User: The target is protein VraC from Staphylococcus.

Target sequence: MRYSLKSGANETREFKFHSEDVRIYCSVIGKEYDGTVPPLMCAKLWPKFKMFQIFKGEAIRLVRTNVELFENLESDIQYCAYLTHKKSEKVKQFDRFIFKLEINKNNKTRMIIEQTFISEDGIYGF

Starting minibinder sequence: QPLPRMNIDNPELMRLVMESLKSPEMQEKAMKIISVLAKDLDGDDIVEMALKNPALFSLLLAAAAEVPEFKEKFIQ

The two are predicted to dock like this:
């Protein structure tokens, strides 16, 4: 097995969540729509990044999600999303991958989502 | 001033979701979450996604942490 050491690799994409879609998501999760976008709706953004496509077809699963919300995201507002591969490392018999998704508007960070994945011989029992 | 923070143990969330699937209401809710988040993606087949892209499947399922019944367990 070969690991790639890529520090600071990133991708940037502009995005907007339309209020119609946010209303539907809120209804499904059981949250009253208030014009803001629930943070984990950002999961929709990950397939748009080329960097994430490296996981297609791999036995990789999510094991940790951290969200820091500095300011609520609003429906119908355009934001900039930065996906950064922070690190890959060997932990016992599996590989661990840490990614940061940062949402910005007007040079201010609105939210950071950090997600950790592991591959193959996970120690964690399902 | 302090906005919510989430610190989610995703395997534990999955365990709680699976325990809740004995409820038809929770089964329907979990399926709707994935359907809504995957609406604009290629391949509408959730089973195919789980097999071919488990990383994406686990990302979409993490949104269940925002369901009120689970939220209090992961926002601590």
């Amino acid at each position: 097995m070969r690991y790639s050491l890529k520090s600071g690799a990133n991708e940037t994409r502009e995005f907007k969540f339309h209020s119609e879609d946010v209303r539907i998501y809120c209804s499904v999760i059981g949250k009253e729509y208030d014009g803001t976008v629930p943070p984990l709706m950002c999961a929709k953004l990950w397939p748009k990044f080329k960097m994430f496509q490296i996981f297609k077809g791999e036995a990789i699963r999510l094991v940790r999600t951290n969200v820091e919300l500095f300011e609520n995201l609003e429906s119908d507002i355009q934001y900039c999303a930065y996906l950064t591969h922070k690190k890959s490392e060997k932990v016992k018999q599996f590989d661990r991958f840490i990614f940061k998704l940062e949402i910005n508007k007007n040079n201010k960070t609105r939210m950071i989502i950090e997600q950790t994945f592991i591959s193959e011989d996970g120690i964690y029992g399902f | 001033q302090p906005l919510p923070r989430m610190n989610i143990d995703n395997p534990e969330l999955m365990r709680l979701v699976m325990e809740s699937l004995k409820s038809p209401e929770m089964q329907e809710k979990a399926m709707k979450i994935i359907s809504v988040l995957a609406k604009d993606l290629d391949g509408d087949d959730i089973v195919e996604m789980a097999l071919k892209n488990p990383a994406l499947f686990s990302l979409l399922l993490a949104a269940a942490a925002e369901v009120p019944e689970f939220k209090e367990k992961f926002i601590q």

Model: All structures and binding effects here are computed estimates that experiments would have to confirm.

User: Is there any binding benefit from the binder replacement R5K?

Model: No predicted benefit, and no harm. Loop residue R5 forms a salt bridge with target E68, whereas lysine only grazes target V67 and E68. That bridge appears dispensable, and the starting design remains the baseline.

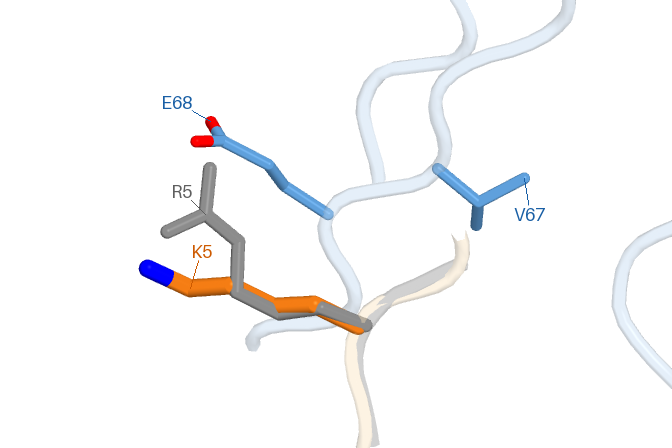
R5K beside target V67 and E68, with the old side chain gray, the new one orange and target residues blue. Throughout, dashed lines are the polar contacts of just the one model drawn; the text goes by what most predictions agree on, which may be fewer bonds.

User: Is it true that L60Y would leave binding unaffected?

Model: No, predicted binding rises. Both side chains rest against target A43 from helix 4. Elsewhere, binder M6, K29 and K39 gain contacts with target P39, V28 and D21 respectively, while binder R5, I33 and V36 lose some packing. The larger ring may adjust how the binder sits. L60Y enters the baseline.

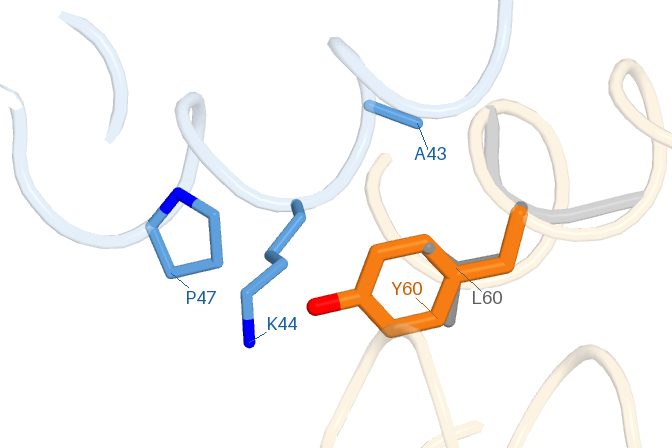
L60Y with target A43, K44 and P47.

User: Summarise the binding consequence of P11D+L41E.

Model: Enhanced binding is predicted. In helix 1, D11 keeps proline's contact with target V63 and adds a salt bridge to target R61. Loop residue 41 gives up target P47, which binder I46 now meets. The new charge pair is a plausible cause, though neither replacement is tested alone. Both carry forward.

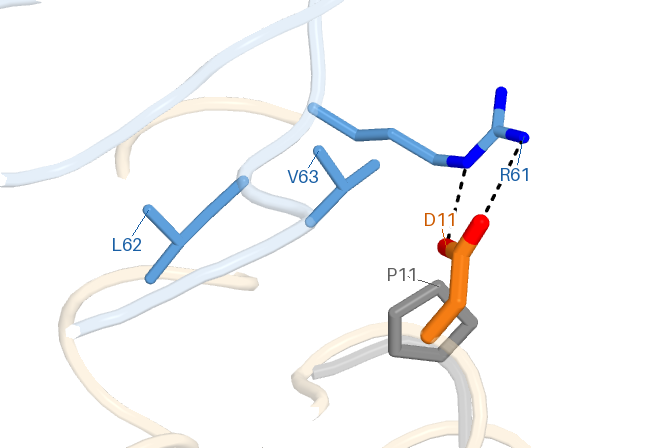
P11D with target R61, L62 and V63.

User: Would M31D help or hurt the interaction?

Model: Neither, according to the prediction. This helix 2 position makes no lasting target contact as methionine or aspartate, which probably explains why the charge is tolerated. The baseline keeps M31.

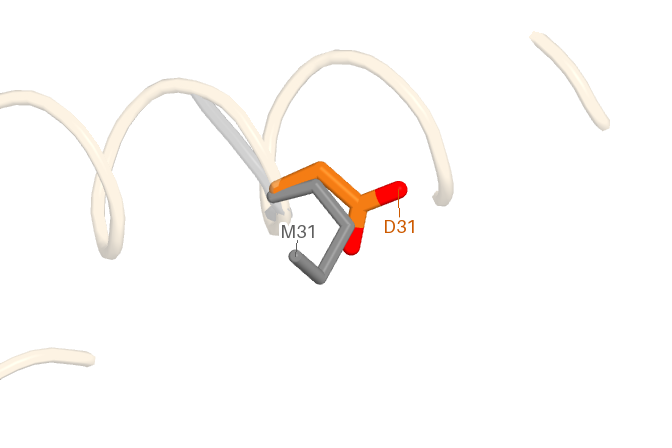
M31D, with no target residue near enough to draw.

User: Classify N53D as affinity-enhancing, affinity-reducing or neutral.

Model: Neutral, as modelled. Either loop residue only skims target F52, F55, K56 and G57. Binder M49 gains packing with target K56 while binder A55 loses target F117, possibly an even trade. The baseline stands.

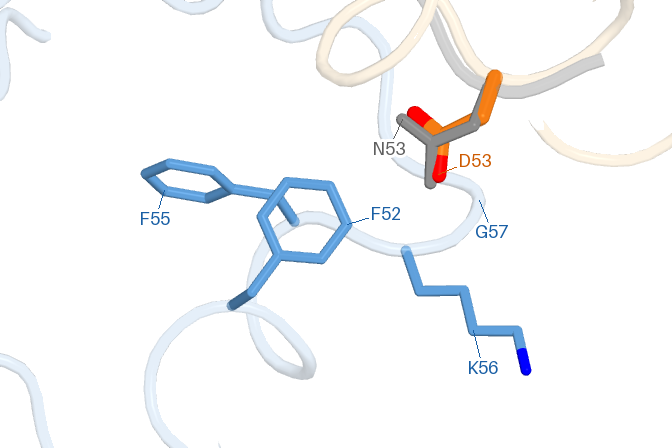
N53D with target F52, F55, K56 and G57.

User: Does E41D bring any binding benefit?

Model: None is predicted, nor any harm. Binder E41 just brushes target K16, and the shorter aspartate lies near target D21. Like charges repel, but any penalty here seems small. E41 stays.

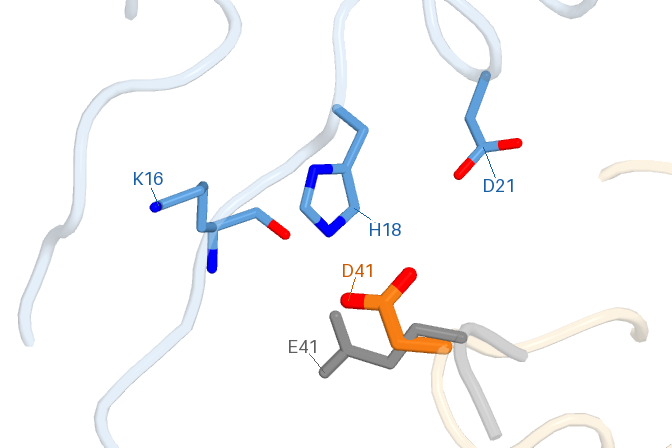
E41D with target K16, H18 and D21.

User: Is it true that A65M would leave binding unchanged?

Model: No, binding is expected to drop. Alanine and methionine at this helix 4 position both make only marginal contact with target L40, so the contacts do not explain the loss. The baseline keeps A65.

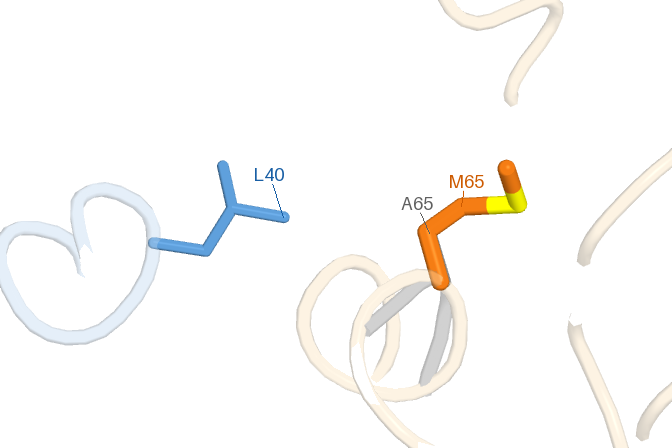
A65M with target L40.

User: Summarise what N53D+L59I+V67L does to binding.

Model: It enhances predicted binding. Binder D53 now lies against target K56 and hydrogen-bonds to the backbone of target G57. In helix 4, I59 adds target A43 and F52 to leucine's partners, W46 and F117. Loop residue L67 reaches target V28 as well as I29, and binder K39 gains a salt bridge to target E20.

Fuller hydrophobic packing may be responsible, since N53D alone is neutral, but no single replacement can take the credit. All three join the baseline.

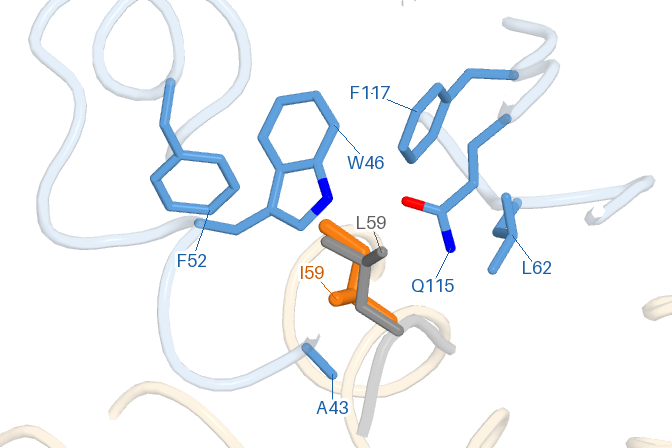
L59I with target A43, W46, F52, L62, Q115 and F117.

User: Would L56W+I75M help or hurt?

Model: Hurt, by the prediction. In helix 4, W56 keeps leucine's contacts with target P47 and F52, while loop residue 75 loses its faint contact with target L40. Binder A55 also loses its backbone hydrogen bond to target I60. The bulky tryptophan may displace the helix, although its effect is not separated from I75M. Neither is kept.

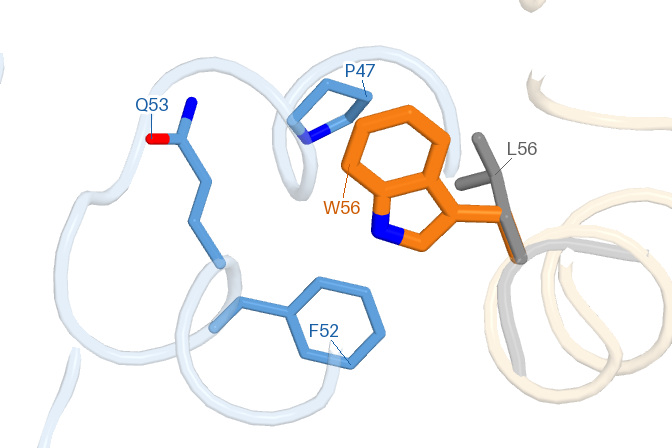
L56W with target P47, F52 and Q53.

User: Is D9Y+V36R+L37I affinity-enhancing, affinity-reducing or neutral?

Model: Strongly affinity-reducing in the model. In helix 2, R36 turns valine's contact with target D21 into a salt bridge, but binder K39 loses its bridges to target E20 and D21. Binder I37 trades target M41 for A43, and strand residue 9 stays at the fringe of target V63 and R64.

Arginine may crowd a site suited to valine and compete with binder K39, but the other replacements could contribute. The baseline is unchanged.

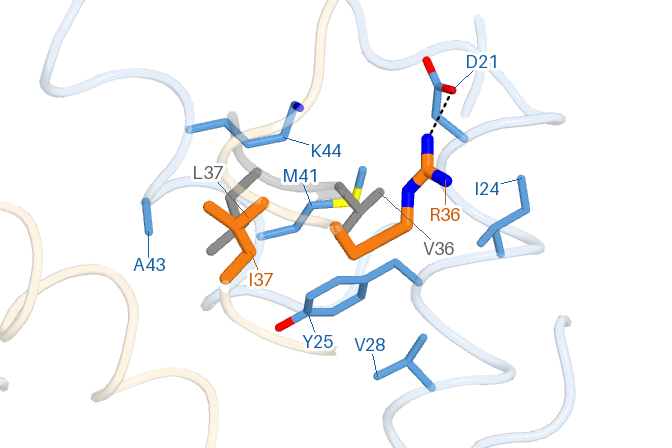
V36R+L37I with target D21, I24, Y25, V28, M41, A43 and K44.

User: Any binding benefit from K71R?

Model: No computed benefit or harm. Loop residue K71 has no stable target contact, while arginine hydrogen-bonds to the backbone of target I29. That bond may do little more than replace one with water. K71 stays.

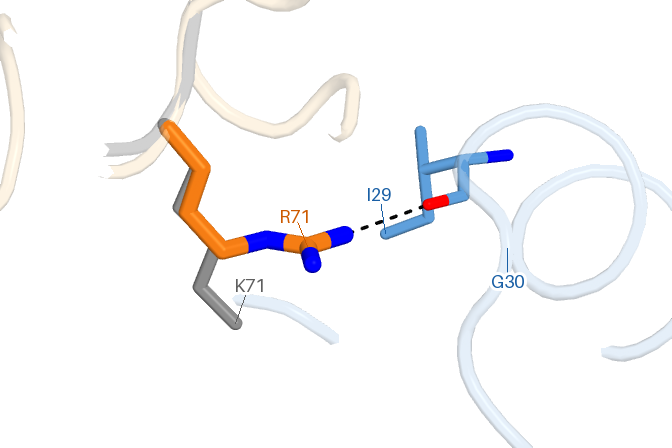
K71R with target I29 and G30.

User: Would K73R leave binding unaffected?

Model: Yes, predicted binding is essentially unaffected. The replacement preserves the charge in a binder loop where neither side chain steadily engages the target. It is not carried forward.

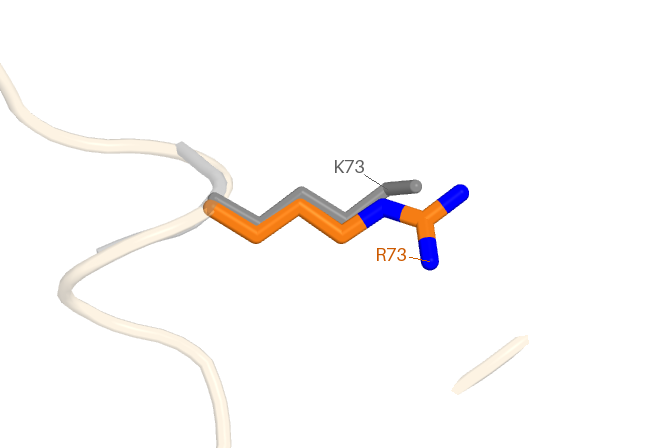
K73R, with no target residue close enough to show.

User: Summarise the binding consequence of I33R+Y60H.

Model: Greatly reduced binding is predicted. In helix 2, R33 still meets target V28, but brings a charge to a nonpolar contact. Binder Y60 spans target A43 and P47 in the current baseline, whereas the smaller histidine retains only P47. Binder K32 and V36 also lose some of their contacts. Either replacement could drive the decline, and both are dropped.

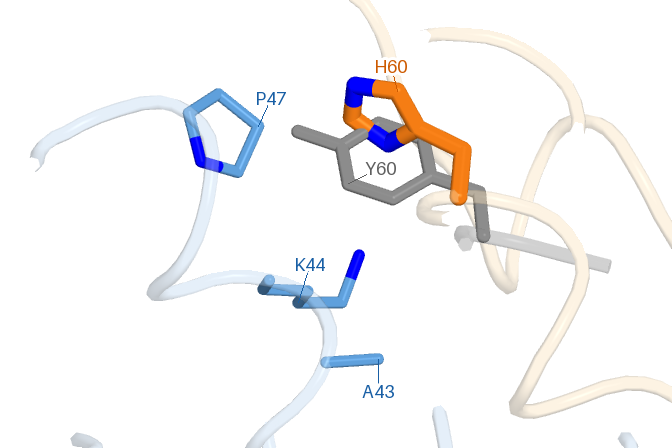
Y60H with target A43, K44 and P47.

User: Would N7Q+P54N+E66I help or hurt?

Model: It is expected to hurt badly. In helix 4, E66 hydrogen-bonds to target Y25 and the backbone of target L40. Isoleucine touches target Y25 and I29, but its side chain can make neither bond. Strand residue 7 also loses its hydrogen bond to target R64, while binder position 54 remains only loosely near target E58 and I60.

The lost hydrogen bonds are a likely cause, though this variant cannot apportion the damage. The baseline holds.

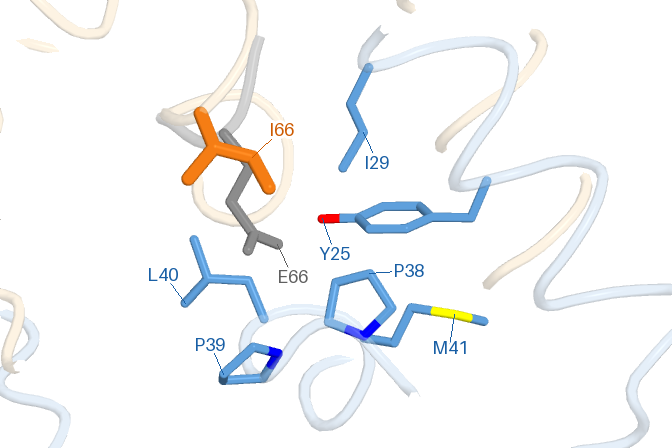
E66I with target Y25, I29, P38, P39, L40 and M41.

User: How would you classify L3I for affinity?

Model: Neutral in the prediction. This loop residue keeps target L69 and F70 but loses E71, while binder P4 gains a backbone hydrogen bond to target L69. The changes may offset each other, and L3 stays.

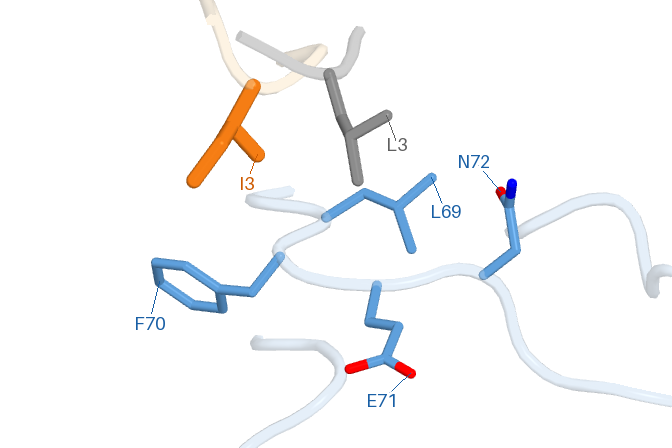
L3I with target L69, F70, E71 and N72.

User: Is there any benefit from I59L?

Model: No predicted gain or loss. Leucine retains target W46, F52 and F117 but gives up A43, and binder Y60 loses target P47. This reversal suggests that the gain from N53D+L59I+V67L does not depend on isoleucine, leaving V67L or a combined effect as candidates. The baseline keeps I59.

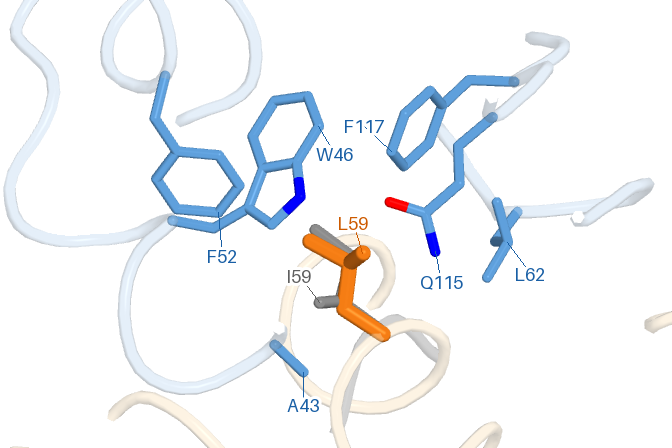
I59L with target A43, W46, F52, L62, Q115 and F117.

User: Which design is best overall?

Model: The variant carrying P11D+L41E+N53D+L59I+L60Y+V67L. It is predicted to bind far better than the starting design, and its interface is modelled with confidence.

Final sequence: QPLPRMNIDNDELMRLVMESLKSPEMQEKAMKIISVLAKDEDGDDIVEMALKDPALFSIYLAAAAELPEFKEKFIQ

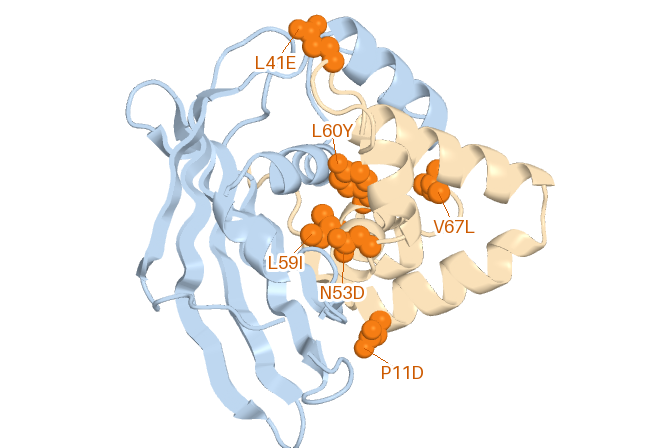
The final complex, with the target pale blue, the binder pale orange and side chains that differ from the start as orange spheres.

User: What does this target want from a binder?

Model: The predictions favor a hydrophobic face on helix 4: isoleucine or leucine at 59 against target W46, F52 and F117, leucine at 56 against target P47 and F52, and tyrosine at 60 over target A43 and P47. L60Y is the only replacement shown to improve predicted binding on its own. Aliphatic side chains at binder 33, 36, 37 and 67 cover the target helix bearing I24, Y25, V28 and I29.

Polar contacts surround this packing. Binder M6, I8 and N10 pair through their backbones with target V67, T65 and V63, as binder A55 does with target I60. The favored design has aspartate at 11 for target R61, lysine at 39 for target E20 and D21, asparagine at 7 for target R64, and glutamate at 66 for target Y25 and the L40 backbone.

The predictions argue against methionine at binder 65. Less certainly, because the evidence comes from combined replacements, they disfavor arginine at 33 or 36, tryptophan at 56, histidine at 60 and removing the hydrogen bonds at 7 and 66. The conservative replacements tried at binder 3, 5, 41, 71 and 73 make little predicted difference.